# A nanobody against the antiterminator Rof

The target was the transcriptional antiterminator Rof from Gammaproteobacteria incertae sedis, and the binder was a 120-residue nanobody.

Target sequence: MSDDYTPIDCGLYSRFEVAIMHRCRLRLSWSDVTGTAHIDTVMPLDLETREGSEYLIAESSLGDAIRLRLDLITSFDPVDECIE

Starting nanobody: QVKLQQSGGGLVQPGGSLRLSCAASESVPGILTAGWYRQAPGNQRELVATITRTGMTGYADSVKGRFTISRDNAKNTVYLQMNNLEPGDTAVYYCNLPGLTSRGRVKDYWGQGTQVTVSS

Backbone model:
């Protein structure tokens, strides 16, 4: 099984950018690298590219900084009406 | 210990310009997307502008085309240039600069607030 990063759709990437720029909280679901599923309401704070992989930097509901590989995020929904 | 100091506000006539500054006392570790907010009396605080660590910017519709956010990492400072000011821009303006701590937490830094008053 390859652990290679797969770039996400550019339209989806743009939705993360918009959420960051508008300070929109997101309800996210993702799988970690061990395959464990997670769900949390997070504040998206920025994006990062490291060694060819793209990550969302966010604040968890508990205040932790989390770094989520974009291709492992399985769903998100904006929580607040903060974008247009 | 990071502290944010705001400056640049004041009283201005409609159509005028102001430049707000938000200076951090030292580099913010793990610099993230910075923002400016404003709050008029009796209103909820609203987001005005954001700038990502790579310089991508976002603006509220009400200020788009009139306001410009920028940052100078060498000076640990974020700016808001406000042109063609209107009475509806009257508010206390707050800067926000989130960063990462060494313990894996997000730390929000907020400026003390700067009054901007636009009156004829």

Numbering runs sequentially along each chain, without an antibody scheme. Every structure and every effect on binding described here was computed, not measured.

The starting design sat across a helix and neighbouring strands of Rof. Its CDR2 residues Thr50 and Met56 lay against the helical Met21, while its Thr33, Tyr37 and Asn96 hydrogen-bonded to Arg23 in the adjoining target loop. CDR1 covered the target's Leu45 and Asp46, and CDR3 ran alongside target residues Leu62 to Ala65. Each candidate carried swaps in the nanobody and was compared with the template, the best design up to that point.

## 1. T33Q

The CDR1 swap T33Q made predicted affinity far lower. Thr33 had nestled against the target's Ile20 and Arg23, with hydrogen bonds to Arg23, Asp46 and the Leu45 backbone. The candidate had no reliable pose, suggesting that glutamine, although also polar, was too long for this closely surrounded site. The template was unchanged.

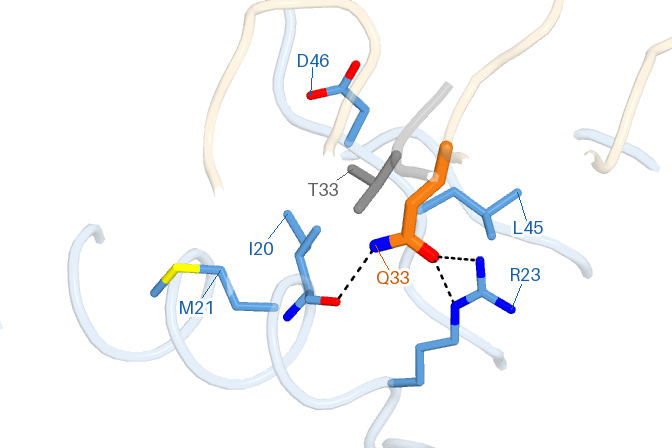
T33Q near target Ile20, Arg23, Leu45 and Asp46, with the old side chain gray, the new one orange and target residues blue. Here and below, any dashes link polar atoms that lie close in one sampled model; the text goes by what most predictions agree on, which may be fewer bonds.

## 2. T50L and R105H

Predicted affinity was far lower with T50L in CDR2 and R105H in CDR3, and neither was kept. Thr50 had hydrogen-bonded to the target's Met21 backbone, which a leucine side chain cannot do. Arg105 had formed a salt bridge with target Asp64 and a hydrogen bond to the Leu62 backbone, tasks ill suited to a shorter, mostly neutral histidine. No dependable pose emerged, and either swap could have been responsible.

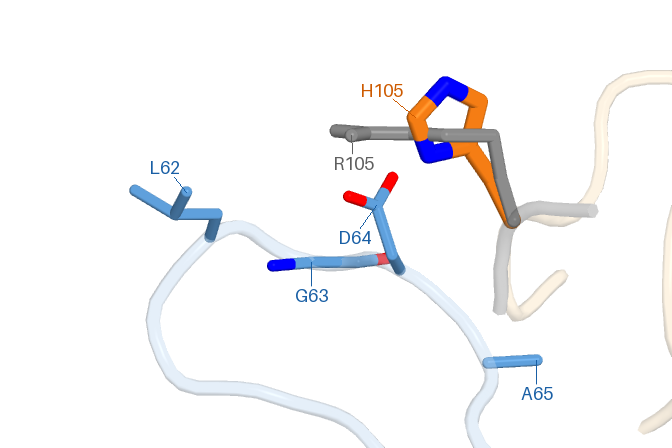
R105H beside target Leu62, Gly63, Asp64 and Ala65.

## 3. P98G

With P98G in CDR3, predicted affinity fell far below that of the template, which stayed in place. Pro98 had only grazed the target's Arg23 and Leu45, yet without it the model found no convincing pose. Proline restricts the backbone whereas glycine frees it, so the ring may have held the loop in shape.

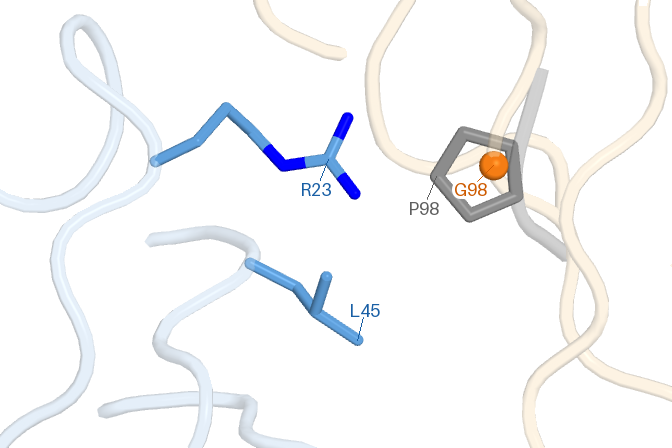
P98G near target Arg23 and Leu45.

## 4. A34W and G58Y

Combining A34W in CDR1 with G58Y in CDR2 gave higher predicted affinity, and this candidate became the template. Trp34, like the alanine before it, hardly reached the target's Arg23. Tyr58 laid its ring against target Met21 and His22, where glycine had merely brushed Met21.

Elsewhere, the binder's Arg53 gained a salt bridge with Asp46 and a hydrogen bond to the target's Leu47 backbone. Binder Thr33 lost its hydrogen bonding to Asp46, and Leu32 its packing on target Ile57. The added aromatic cover was a plausible source of the gain, but the two swaps were not tested apart.

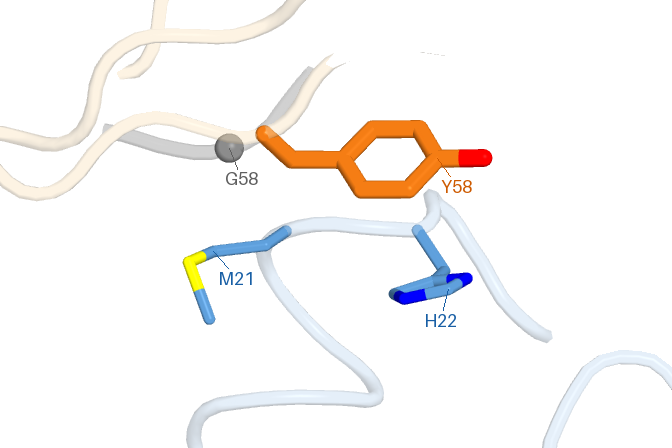
G58Y beside target Met21 and His22.

## 5. G104L

G104L, in CDR3, left predicted affinity far lower and was discarded. Gly104 had made a backbone-to-backbone hydrogen bond with the target's Ala65, and the leucine candidate could not be placed with confidence. Leucine has the same backbone bonding groups, so the difficulty probably lay in its bulk or its narrower range of backbone angles.

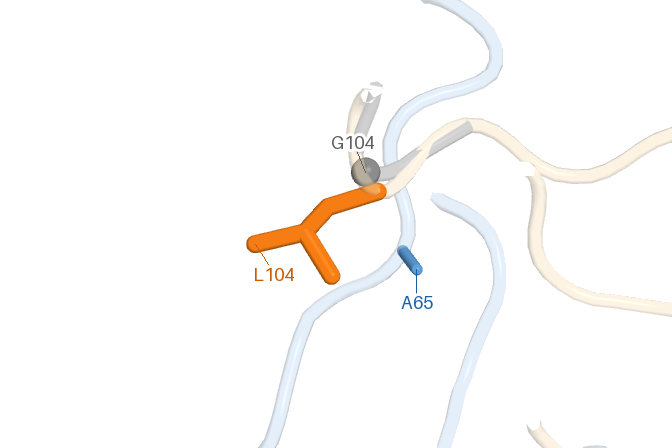
G104L near target Ala65.

## 6. I31V and T57I

Predicted affinity was essentially unchanged by I31V in CDR1 together with T57I in CDR2. Valine rested on the target's Leu45 as isoleucine had, and binder position 57 remained at the fringe of target Met21. With these contacts much as before, the template was retained.

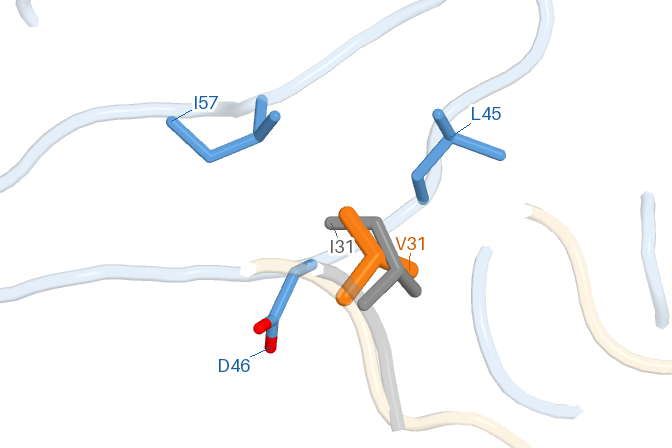
I31V near target Leu45, Asp46 and Ile57.

## 7. T33N

The swap T33N yielded higher predicted affinity and was carried forward. Asn33 preserved the hydrogen bond from its backbone to the target's Arg23, while its side chain bonded to the Ile20 backbone in place of threonine's bond to the Leu45 backbone. Asparagine offers the same amide as glutamine on a shorter stem. The site therefore seemed to suit a compact polar group, although glutamine had been tried on an earlier template.

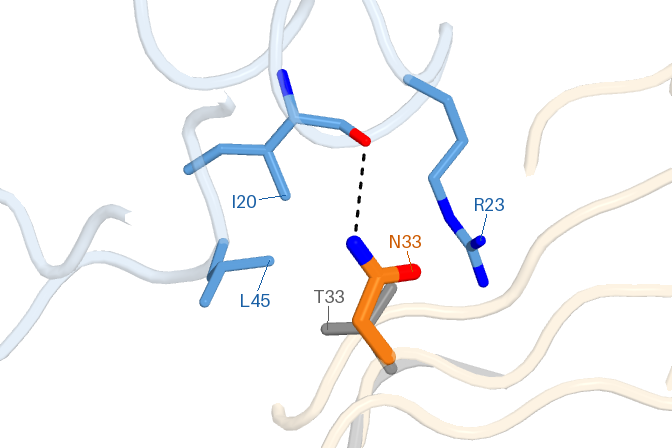
T33N among target Ile20, Arg23 and Leu45.

## 8. N96D and V106H

The CDR3 pair N96D and V106H produced far lower predicted affinity and was dropped. Asn96 had hydrogen-bonded to the target's Arg23. Val106 had packed against target Leu45, Glu59 and Ala65 while pairing its backbone with Gly63. Aspartate might have been expected to attract the arginine, but it could also have been costly to bury, and histidine may have crowded the valine's niche. No trustworthy pose resulted, and the two effects could not be separated.

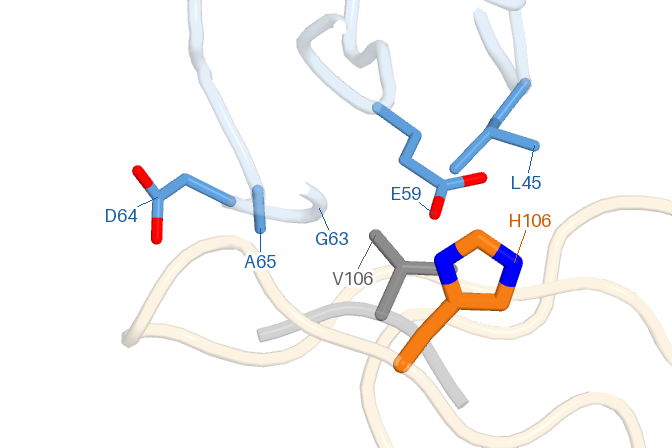
V106H laid onto the earlier design's pose, near target Leu45, Glu59, Gly63, Asp64 and Ala65.

## 9. G104N

For G104N, predicted affinity was far lower, so the template stood. Asn104 retained the backbone hydrogen bond with the target's Ala65. Elsewhere, binder Ile31 lost contact with target Asp46, and binder Asp108 was no longer close to the like-charged Glu59. These changes did not readily explain so large a drop. As with leucine, a side chain may have strained a loop shape that suited glycine.

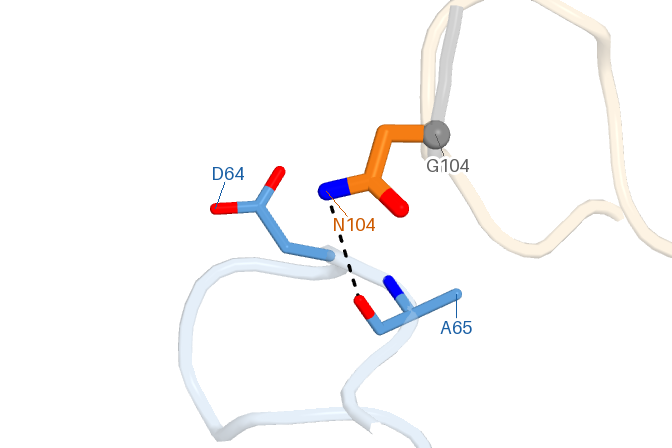
G104N beside target Asp64 and Ala65.

## 10. T52I

Higher predicted affinity followed the CDR2 swap T52I, making this candidate the template. Both threonine and isoleucine packed on the target's Met21, but isoleucine presented a larger, wholly nonpolar surface, probably a better match for methionine. The binder also gained hydrogen bonds from the Leu32 backbone to Asp46 and from Asn33 to Arg23. It gave up the Ile31 contact with Asp46 and the Arg53 bond to the target's Leu47 backbone.

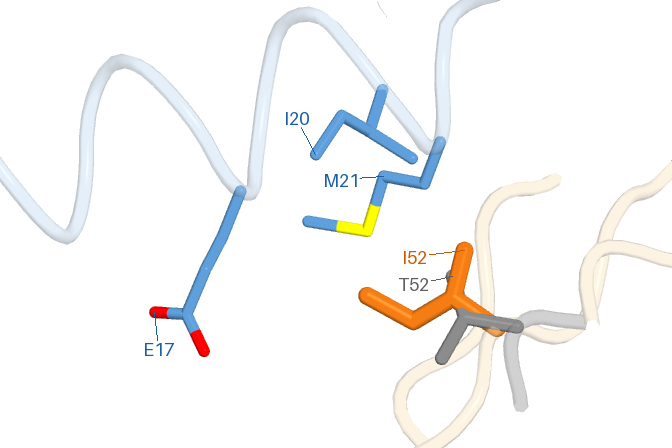
T52I near target Glu17, Ile20 and Met21.

## 11. G104A

G104A brought predicted affinity far lower and was not adopted. The template's backbone link from Gly104 to target Ala65 gave way to an uncertain pose. Since alanine adds only a methyl group, the result pointed to a need for glycine itself, whether for its flexibility or for its lack of a side chain.

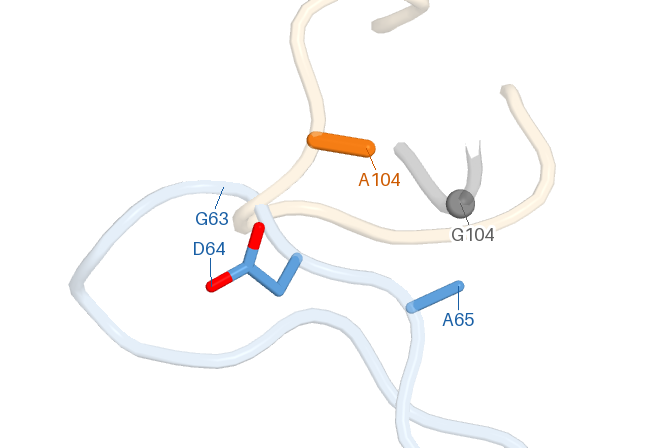
G104A laid onto the earlier design's pose, near target Gly63, Asp64 and Ala65.

## 12. G104L

Tried on the template that now included Asn33 and Ile52, G104L again gave far lower predicted affinity and was set aside. No credible pose replaced the one in which Gly104 bonded to the target's Ala65. The gains in CDR1 and CDR2 apparently could not offset a disturbance in CDR3.

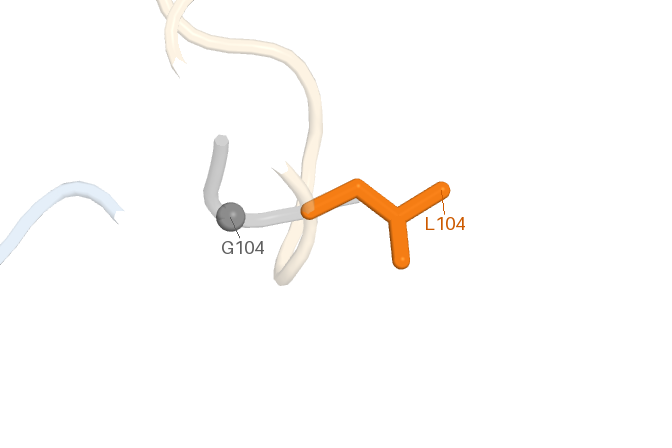
G104L, with no target residue close enough to be drawn.

## 13. Y58R

Predicted affinity dropped far lower with Y58R, and the template kept its tyrosine. That ring had covered the target's Met21 and His22, whereas the arginine candidate lacked a well-defined pose. Glycine had been tolerated here in the starting design, so lost packing was unlikely to be the whole explanation. A long, charged side chain may itself have been unwelcome against this uncharged patch.

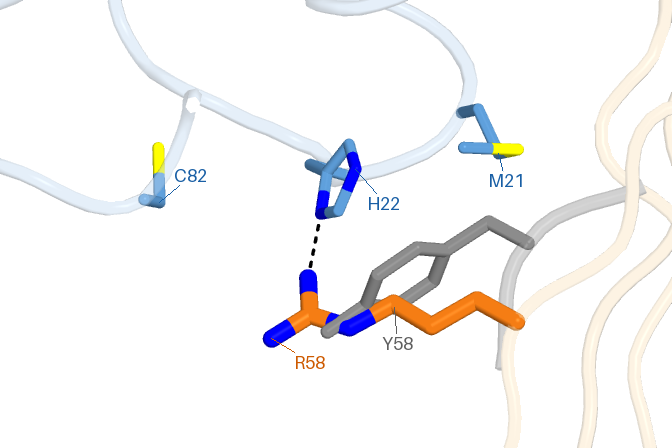
Y58R with target Met21, His22 and Cys82.

## 14. V106Q

The V106Q candidate had far lower predicted affinity and went no further. Gln106 still touched the target's Glu59, but lost valine's packing on Leu45 and Ala65 along with the backbone hydrogen bond to Gly63. Binder Asp108 also ceased to lie near Glu59, a relief of like charges that did not compensate. A compact hydrophobic side chain seemed to seat this stretch of CDR3 against the target.

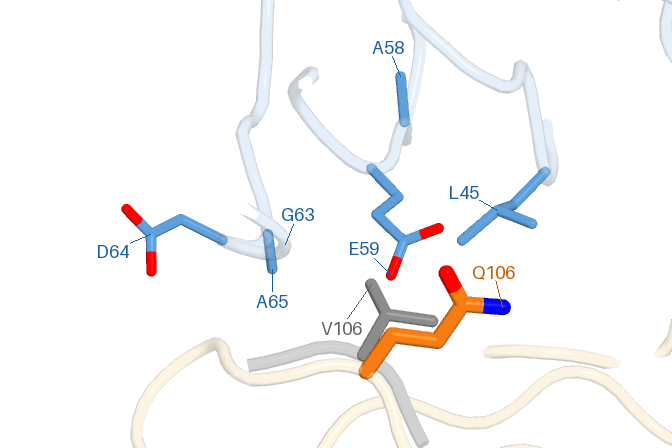
V106Q among target Leu45, Ala58, Glu59, Gly63, Asp64 and Ala65.

## 15. V28I

V28I in CDR1 left predicted affinity about the same, and the template did not change. Neither residue made consistent contact with Rof, so the extra carbon had little opportunity to matter.

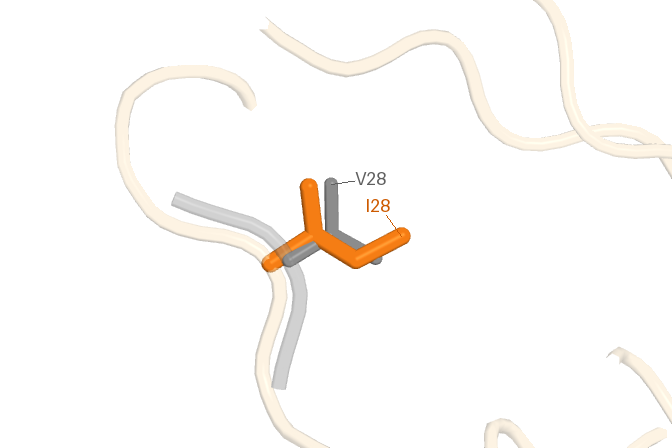
V28I, with no target residue near enough to be drawn.

## 16. R53H and N96R

Together, R53H in CDR2 and N96R in CDR3 gave far lower predicted affinity, and both were left behind. Arg53 had packed against the target's Asp46 and formed a salt bridge with it, which histidine would struggle to reproduce. N96R put a positive charge where asparagine had hydrogen-bonded to the target's positive Arg23. Either change might account for the absence of a reliable pose.

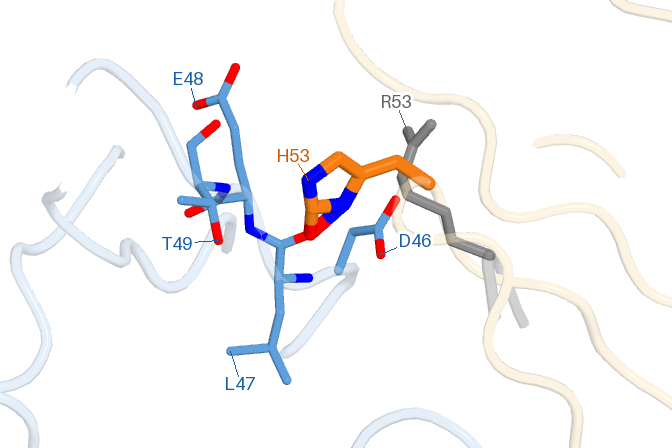
R53H near target Asp46, Leu47, Glu48 and Thr49.

## 17. N96S and G104S

Predicted affinity was far lower for the CDR3 combination of N96S and G104S, which was rejected. The pose was uncertain, leaving no support for the template's bonds from Asn96 to target Arg23 and from Gly104 to target Ala65. Serine may have been too short to reach Arg23. However, the other replacements of Gly104 had each been damaging alone, so this candidate revealed little about position 96.

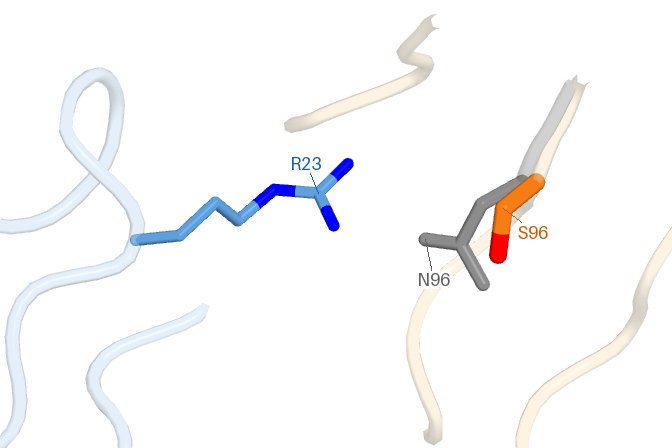
N96S laid onto the earlier design's pose, near target Arg23.

## 18. V106N

With V106N, predicted affinity was far lower, and the template remained. Val106 had fitted among the target's Leu45, Glu59 and Ala65, but the asparagine candidate yielded no secure pose. Asparagine is closer to valine in size than glutamine is, which suggested that polarity or the loss of valine's branched shape mattered beyond length alone.

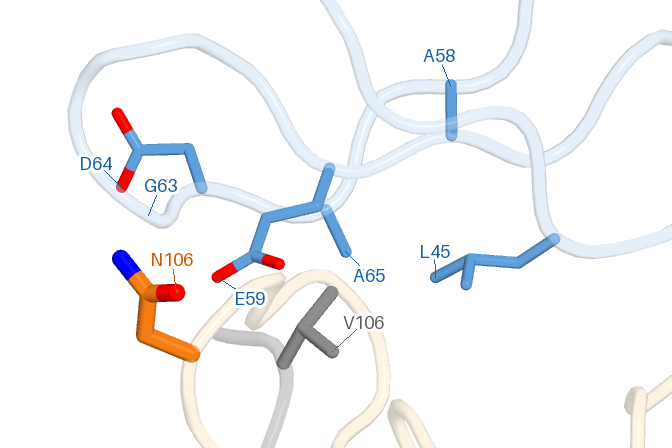
V106N laid onto the earlier design's pose, among target Leu45, Ala58, Glu59, Gly63, Asp64 and Ala65.

## The final design

The best design was candidate 10, carrying T33N, A34W, T52I and G58Y. Its predicted affinity was far higher than that of the starting nanobody, and its interface was modelled with confidence.

Final nanobody: QVKLQQSGGGLVQPGGSLRLSCAASESVPGILNWGWYRQAPGNQRELVATIIRTGMTYYADSVKGRFTISRDNAKNTVYLQMNNLEPGDTAVYYCNLPGLTSRGRVKDYWGQGTQVTVSS

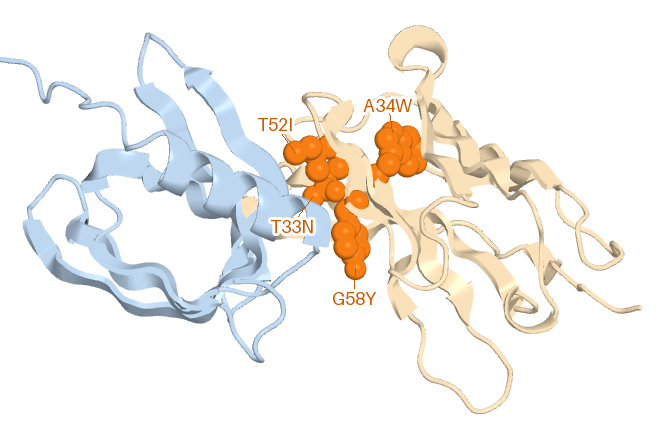
The whole final complex, with the target pale blue, the binder pale orange and the side chains that differ from the start as orange spheres.

## What Rof wants from a binder

The predictions favored nonpolar and aromatic cover over the target's Met21 and His22, supplied by the binder's Ile52, Met56 and Tyr58. Around target Arg23, they favored neutral hydrogen-bonding groups, with a compact asparagine at binder position 33 supported by Tyr37 and Asn96. In this final model, Asn33 also bonded to the target's Leu45 backbone. Binder Arg53 and Arg105 paired with the acidic Asp46 and Asp64, although these arginines, like Thr50 and Asn96, were only ever changed alongside another residue.

Along the target's Gly63 to Ala65, the predictions favored backbone pairing with an intact CDR3, with proline at position 98, glycine at 104 and a small, hydrophobic valine at 106. The changes they disfavored were glutamine at binder position 33, arginine at 58, glycine at 98, polar residues at 106 and every side chain tried at 104.